User: The target is the carboxypeptidase regulatory-like domain-containing protein from Planctomyces sp. SH-PL14.

Target sequence: MGRWVLCAVLLLAGCGAKPKVTEGLKAVTGKITYKDQPVTSGVVTFYTDRREGMGATGNINPDGTYSLQTNANSPGAKPGAYKIRIESWSVPPKVTDDAVVPGKSAIPEKYGNVEQSGLTATVKEDASQTIDFKLVD

Starting minibinder: QLSEEAEELVGTEYENKKLGAKLRILRIFLIQNTPMVEIEVSTKDKTQYFTLPVEPIPAKKPLKVYDLIFEYAKKKLQ

Structure prediction before any mutation:
Amino acid sequence: MGRWVLCAVLLLAGCGAKPKVTEGLKAVTGKITYKDQPVTSGVVTFYTDRREGMGATGNINPDGTYSLQTNANSPGAKPGAYKIRIESWSVPPKVTDDAVVPGKSAIPEKYGNVEQSGLTATVKEDASQTIDFKLVD
Amino acid sequence: QLSEEAEELVGTEYENKKLGAKLRILRIFLIQNTPMVEIEVSTKDKTQYFTLPVEPIPAKKPLKVYDLIFEYAKKKLQ
Repeated sequence: MGRWVLCAVLLLAGCGAKPKVTEGLKAVTGKITYKDQPVTSGVVTFYTDRREGMGATGNINPDGTYSLQTNANSPGAKPGAYKIRIESWSVPPKVTDDAVVPGKSAIPEKYGNVEQSGLTATVKEDASQTIDFKLVD
Repeated sequence: QLSEEAEELVGTEYENKKLGAKLRILRIFLIQNTPMVEIEVSTKDKTQYFTLPVEPIPAKKPLKVYDLIFEYAKKKLQ
């Protein structure tokens, strides 16, 4: 009886590992522009409501390019449909002792809200792919 | 550079029962050498995402910072 109780506690402790998505990822790169100029910093995030649930993100390089990764050291994204959020700040957000202070966006603020951005993309099964975003007022 | 302490934040959750909302840290990354965190804030009906600097999130007293984030998010979740 006592040995089984110890095993139960150990089993709970051993089951805490988080799943990683490392298979089935497709390379996705692209370029982000606003008023025909590169967006020179920030982050693009691909969001999904599928049950396997893994979004993907990419930092925006100074030339406006990005490459998606699903996890650290896991380039690419799973095939499927995504809603897109893009953030680029002229003044980054700040958290003080008393408040979250919003930043100042270098692009129209709607793109920073996944429900208001209007941007979508489909990652296809068949190859590496380029997905560009041309941001407008 | 991300530290091991910053990476331990990924996957943590905090619930605000008063608002019926949950905060989850999704990923931490660098923008121009500034550590940033992507945060999911959700209620029963809505989910919103935020990107904030990591440095002000103290490991020792996370509840105060999370309450500030919930107040900020409340406007966005309406």

All structures and binding effects here come from computation rather than measurement.

What do the binder substitutions isoleucine 28 to valine and leucine 68 to isoleucine do?

Advisor: This candidate ranks better and becomes the template for further substitutions. On helix 3, Ile68 keeps leucine's contacts with target Asp98 and Ala99 and adds Asp97, although binder Lys64 loses its hydrogen bond to that residue's backbone. Position 28 makes no lasting contact, but either substitution could be responsible.

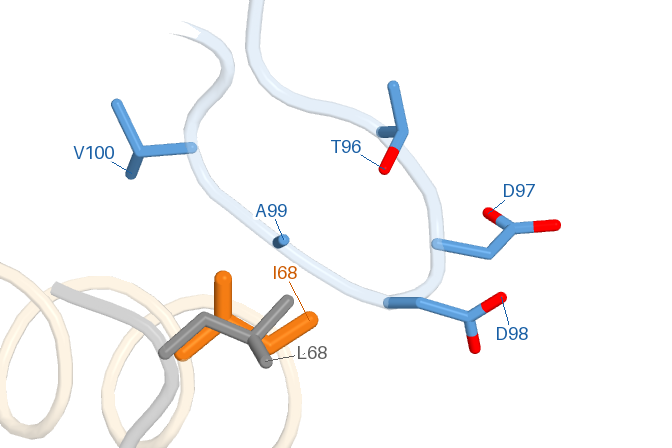
Leucine 68 to isoleucine near target Asp97 and Asp98, with the old side chain gray, the new orange and target residues blue. Throughout, dashed lines are the polar contacts of just the one model drawn; a bond that most other predictions lack is treated as absent in the text.

User: And glutamate 38 to leucine with isoleucine 68 to alanine?

Advisor: The pair is predicted to destabilize the complex, so the template stays. On strand 3, Glu38 hydrogen-bonds to target Tyr47 and forms a salt bridge with Arg85. Leucine can do neither and rests against target Thr57, while Ala68 no longer reaches Asp97.

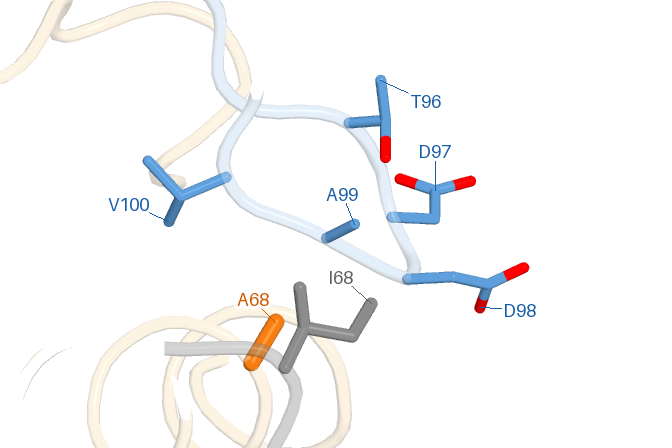
Isoleucine 68 to alanine beside target Asp97, Asp98 and Ala99.

User: What about glutamate 38 to arginine and glutamate 40 to lysine?

Advisor: They are expected to reduce affinity sharply. Arg38 pairs with target Glu87 but brings positive charge close to Arg85, probably causing repulsion. Binder Tyr49 also loses its packing. Position 40 has no steady contact either way.

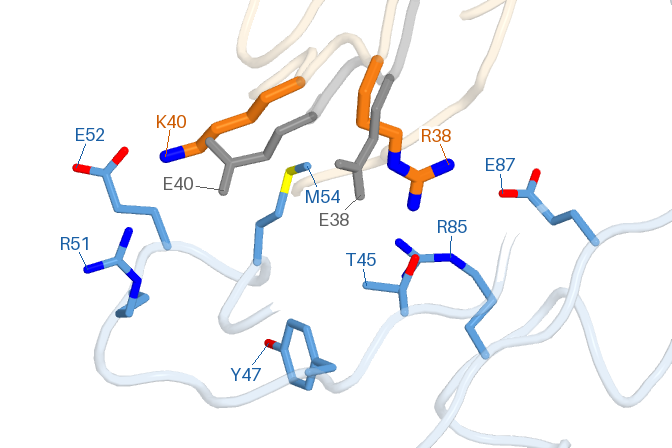
Glutamate 38 to arginine and glutamate 40 to lysine, with target Tyr47, Arg85 and Glu87.

User: Tyrosine 49 to methionine, with isoleucine 68 to leucine?

Advisor: This ranks worse. On strand 4, Met49 meets the same target residues, Tyr47, Arg85 and Val114, though perhaps less snugly than a ring. Leu68 loses target Asp97, and the binder shifts.

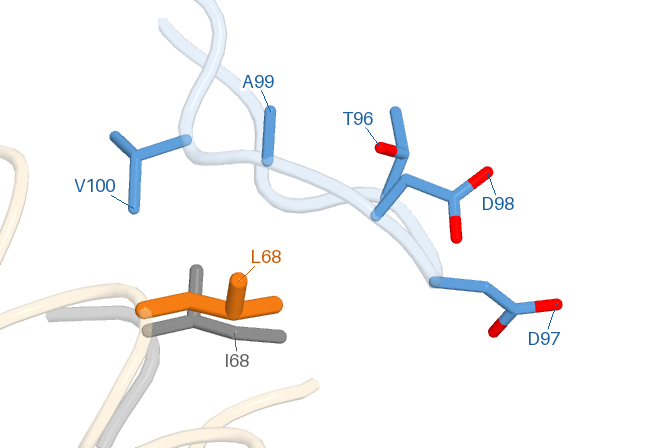
Isoleucine 68 to leucine beside target Asp97, Asp98 and Ala99.

User: How do arginine 24 to threonine, glutamate 40 to tryptophan and phenylalanine 50 to glutamine fare?

Advisor: They are computed to be highly unfavorable. None of these positions does more than graze the target, yet the binder moves and Glu38 loses its bonds to target Tyr47 and Arg85, suggesting an indirect effect through the binder's sheet.

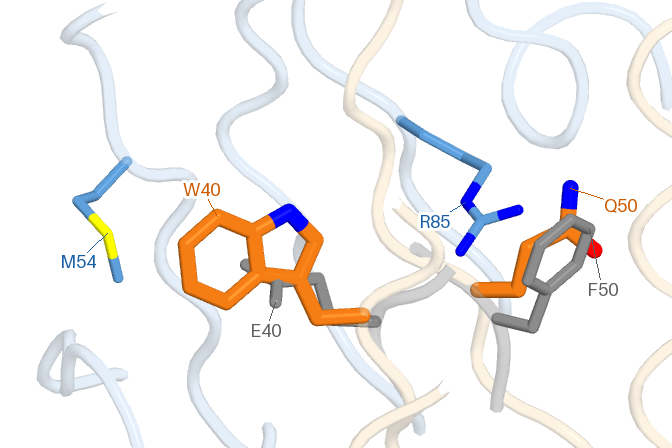
Glutamate 40 to tryptophan and phenylalanine 50 to glutamine near target Met54 and Arg85, with the old binder overlaid on the new pose.

User: Glutamate 38 to tryptophan plus tyrosine 49 to aspartate?

Advisor: Affinity is expected to fall. Asp49 takes over the salt bridge to target Arg85 but gives up tyrosine's packing, while Trp38 lies against target Thr45, Tyr47 and Arg85 in a shifted complex. Relocating the acid apparently cannot replace the original arrangement.

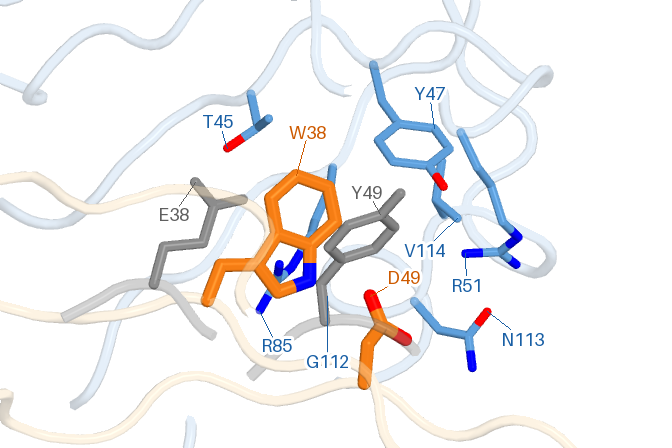
Glutamate 38 to tryptophan and tyrosine 49 to aspartate around target Tyr47 and Arg85.

User: Isoleucine 31 to valine and phenylalanine 70 to leucine?

Advisor: This candidate is predicted to stabilize the complex and is the new template. On strand 2, Ile31 sits against target Gly42, Val43 and Trp89, whereas valine only brushes Gly42 and Trp89. Position 70 has no steady partner, so the contacts leave the gain unexplained.

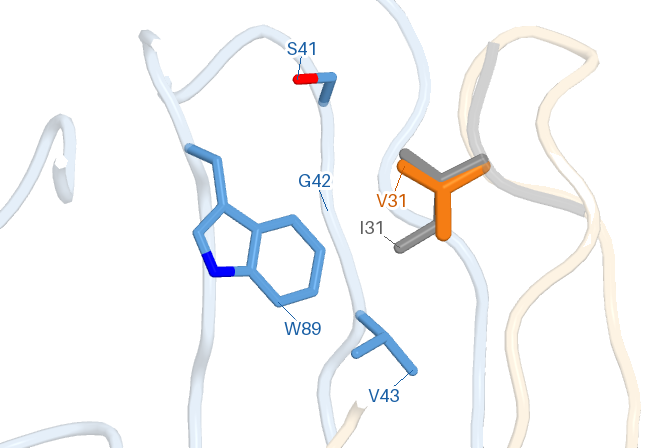
Isoleucine 31 to valine near target Gly42, Val43 and Trp89.

User: What follows from phenylalanine 29 to valine and threonine 51 to tyrosine?

Advisor: The candidate ranks worse. Val29 loosens the contact with target Val43. Tyr51 reaches that valine and bonds to target Thr45, but sacrifices threonine's hydrogen bonds to Arg85 and Glu87, which may matter more.

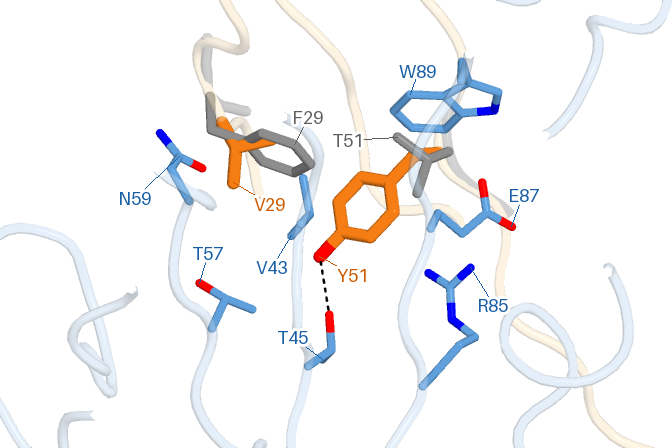
Threonine 51 to tyrosine and phenylalanine 29 to valine among target Val43, Arg85 and Glu87.

User: Phenylalanine 50 to isoleucine with leucine 52 to arginine?

Advisor: These are computed to be very unfavorable. The binder cannot be placed reliably, so its new contacts are unknown. Leu52 normally nestles against target Pro93 and Val95, a nonpolar patch probably ill suited to a charge.

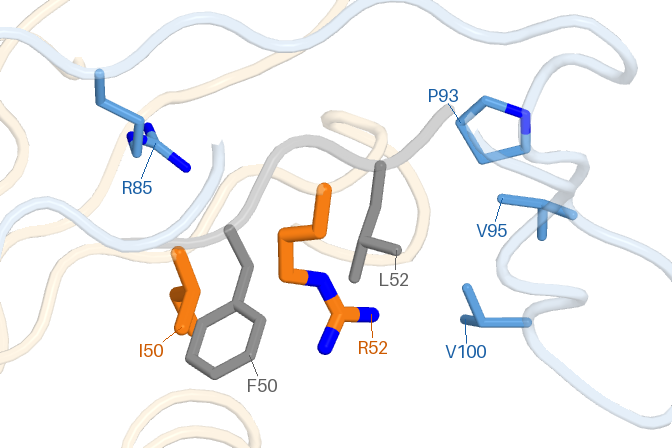
Leucine 52 to arginine and phenylalanine 50 to isoleucine, with target Arg85, Pro93 and Val95.

User: Phenylalanine 29 to histidine and methionine 36 to phenylalanine?

Advisor: Together they are expected to reduce affinity. Phe36 retains methionine's contact with target Trp89, but the more polar His29 only skims target Val43, so lost hydrophobic packing is a plausible cause.

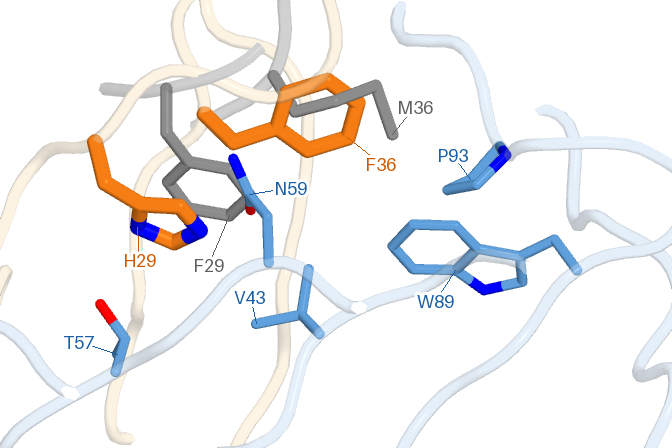
Phenylalanine 29 to histidine and methionine 36 to phenylalanine near target Val43 and Trp89.

User: Glutamate 38 to phenylalanine and isoleucine 68 to tyrosine?

Advisor: This ranks far worse. No dependable binding geometry emerges. Phenylalanine cannot supply glutamate's bonds to target Tyr47 and Arg85, and Tyr68 might crowd the target loop around Asp98.

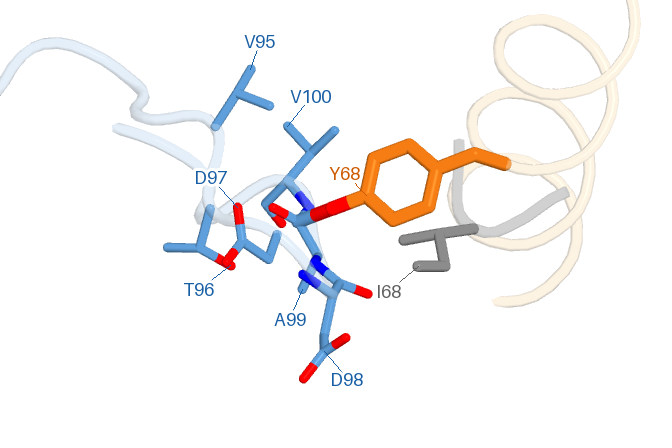
Isoleucine 68 to tyrosine, with target Asp97, Asp98 and Ala99.

User: How about threonine 34 to isoleucine and glutamate 38 to aspartate?

Advisor: The pair is computed to be favorable and enters the template. Ile34 adds a nonpolar contact with target Pro92 that threonine lacks, while the shorter Asp38 preserves the bonds to target Tyr47 and Arg85. Binder Phe29 and Val31 also gain packing, suggesting a closer fit, though neither substitution is isolated.

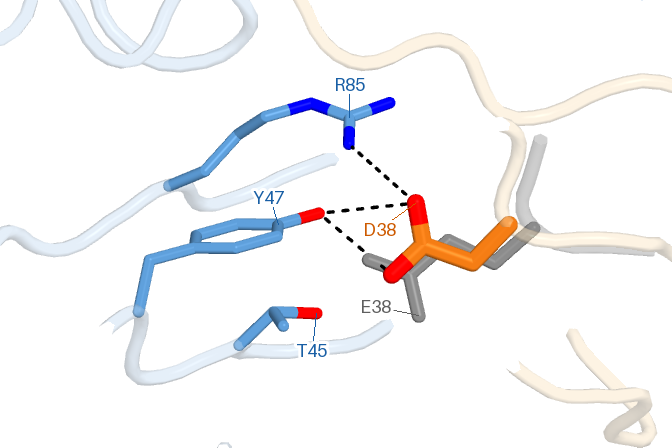
Glutamate 38 to aspartate beside target Tyr47 and Arg85.

User: Aspartate 38 to tyrosine with glutamine 48 to serine?

Advisor: They are predicted to destabilize the complex greatly. Tyr38 leans on target Arg85 without the acid's bonds, and Ser48 drops glutamine's hydrogen bond to target Asn113. The binder shifts, breaking the backbone hydrogen bond from Leu30 to target Asn59.

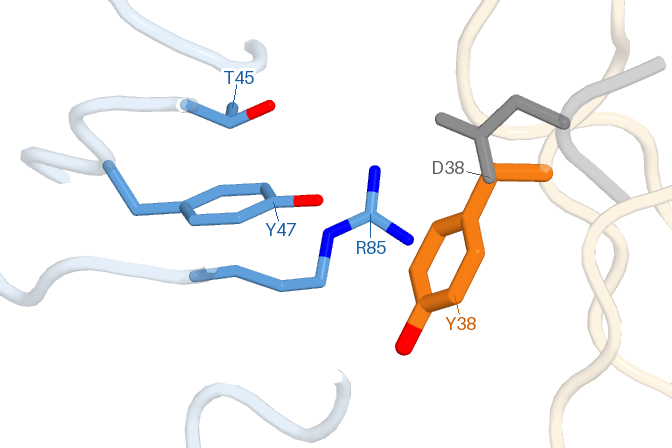
Aspartate 38 to tyrosine beside target Tyr47 and Arg85.

User: Arginine 27 to lysine and threonine 51 to lysine?

Advisor: A large drop in affinity is expected. The binder's placement is too uncertain to read contacts. In the template, Arg27 touches target Thr57 and Thr51 bonds to target Arg85 and Glu87, where a long, positive lysine may fit poorly.

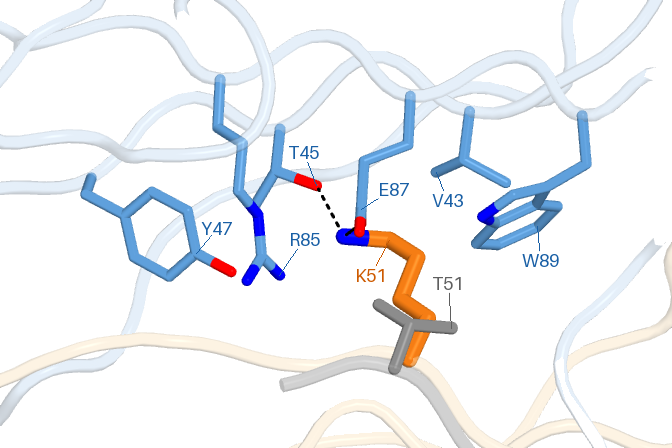
Threonine 51 to lysine, with target Arg85, Glu87 and Trp89.

User: Valine 31 to asparagine plus proline 53 to phenylalanine?

Advisor: This candidate ranks much worse. Asn31 hydrogen-bonds to target Gly42 and Asn59, and the Phe53 backbone to target Pro93 and Val95. However, valine's packing disappears, and binder Gln32 stops resting on target Ser41 and Gly42. The new bonds seemingly cannot repay that loss.

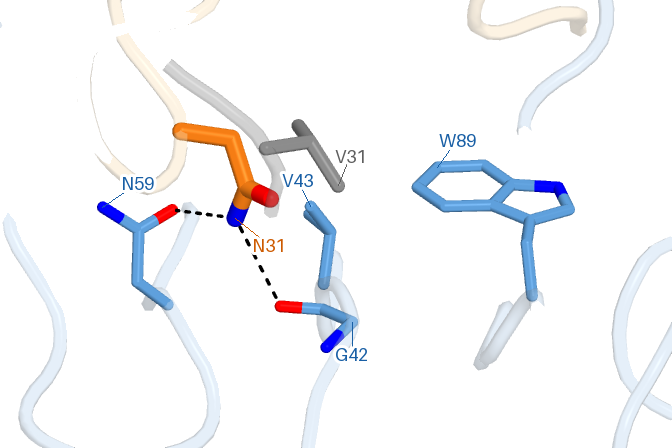
Valine 31 to asparagine near target Gly42, Asn59 and Trp89.

User: Glutamine 32 to asparagine and aspartate 38 to proline?

Advisor: The effect is computed to be strongly unfavorable. In its loop, the shorter Asn32 loses target Gly42 and Trp89 and hardly reaches Ser41. Pro38 trades the acid's bonds for contact with target Met54 and may distort its own strand.

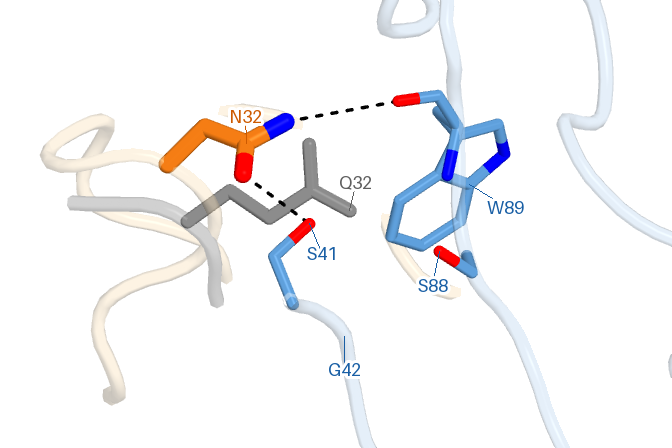
Glutamine 32 to asparagine near target Ser41, Gly42 and Trp89.

User: What of leucine 2 to isoleucine, leucine 9 to lysine and proline 58 to leucine?

Advisor: They are expected to enhance affinity and join the template. These positions, in a loop, helix 1 and helix 2 respectively, have no lasting target contact before or after, so the interface offers no explanation.

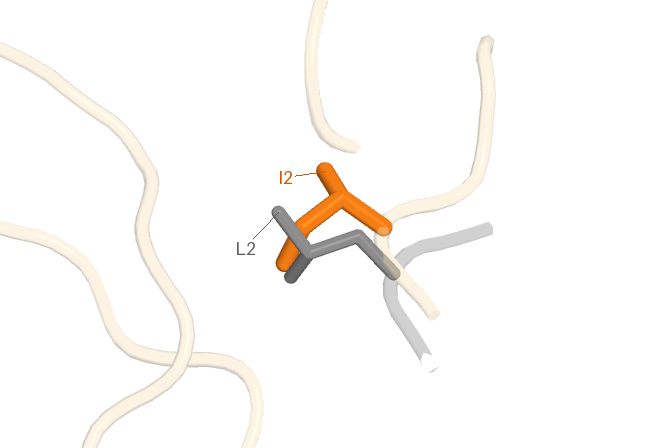
Leucine 2 to isoleucine, with no target residue near enough to draw.

User: Aspartate 38 to glutamate, threonine 51 to serine and isoleucine 68 to proline?

Advisor: These are predicted to destabilize the complex severely. Glu38 and Pro68 keep their predecessors' partners, but Ser51 loses the hydrogen bond to target Arg85, and binder Phe29 and Val31 lose some packing. Proline may also disrupt helix 3.

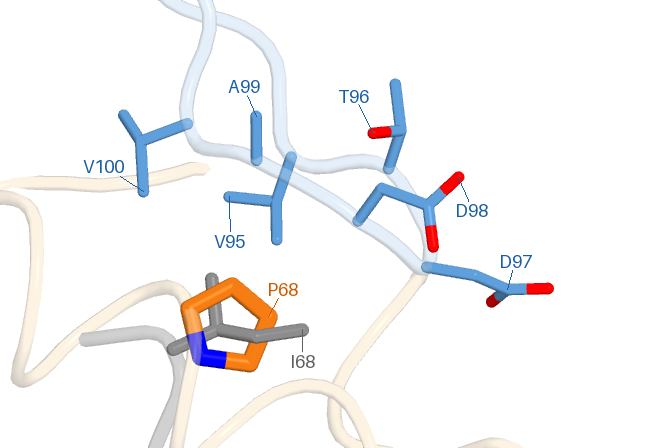
Isoleucine 68 to proline beside target Asp98 and Ala99.

User: Which candidate is best overall, and what does this target want?

Advisor: The template carrying Ile2, Lys9, Val28, Val31, Ile34, Asp38, Leu58, Ile68 and Leu70 ranks best, far above the start, with a confidently predicted interface: QISEEAEEKVGTEYENKKLGAKLRILRVFLVQNIPMVDIEVSTKDKTQYFTLPVEPILAKKPLKVYDIILEYAKKKLQ

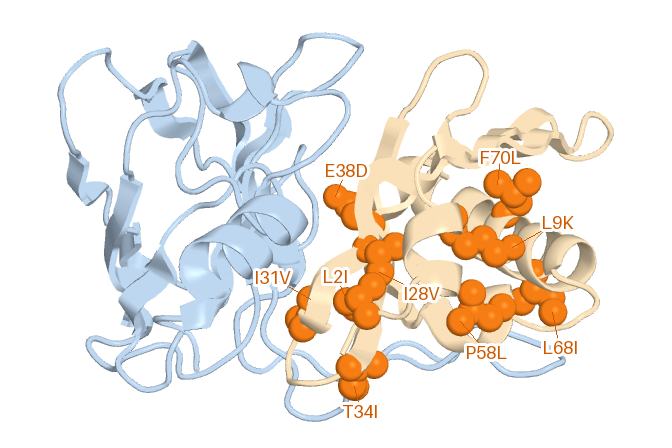
The final complex, with the target pale blue, the binder pale orange and side chains that differ from the start as orange spheres.

The predictions favor a polar center: an acid at binder position 38, aspartate in the best candidate, facing target Tyr47 and Arg85, with aromatic Tyr49 alongside and Thr51 bonding to target Arg85 and Glu87.

Around it they favor nonpolar packing: binder Phe29 and Val31 on target Val43, Ile34 on target Pro92, Leu52 and Pro53 around target Pro93, and Ile68 against target Asp98 and Ala99. Binder Gln32 supplies the reach to hydrogen-bond with target Ser41 and Trp89.

Because the substitutions come in groups, individual preferences remain inferences. The predictions disfavor removing the acid at 38, positive charge at 38, 51 or 52, proline at 38 or 68, and trading close packing for extra hydrogen bonds.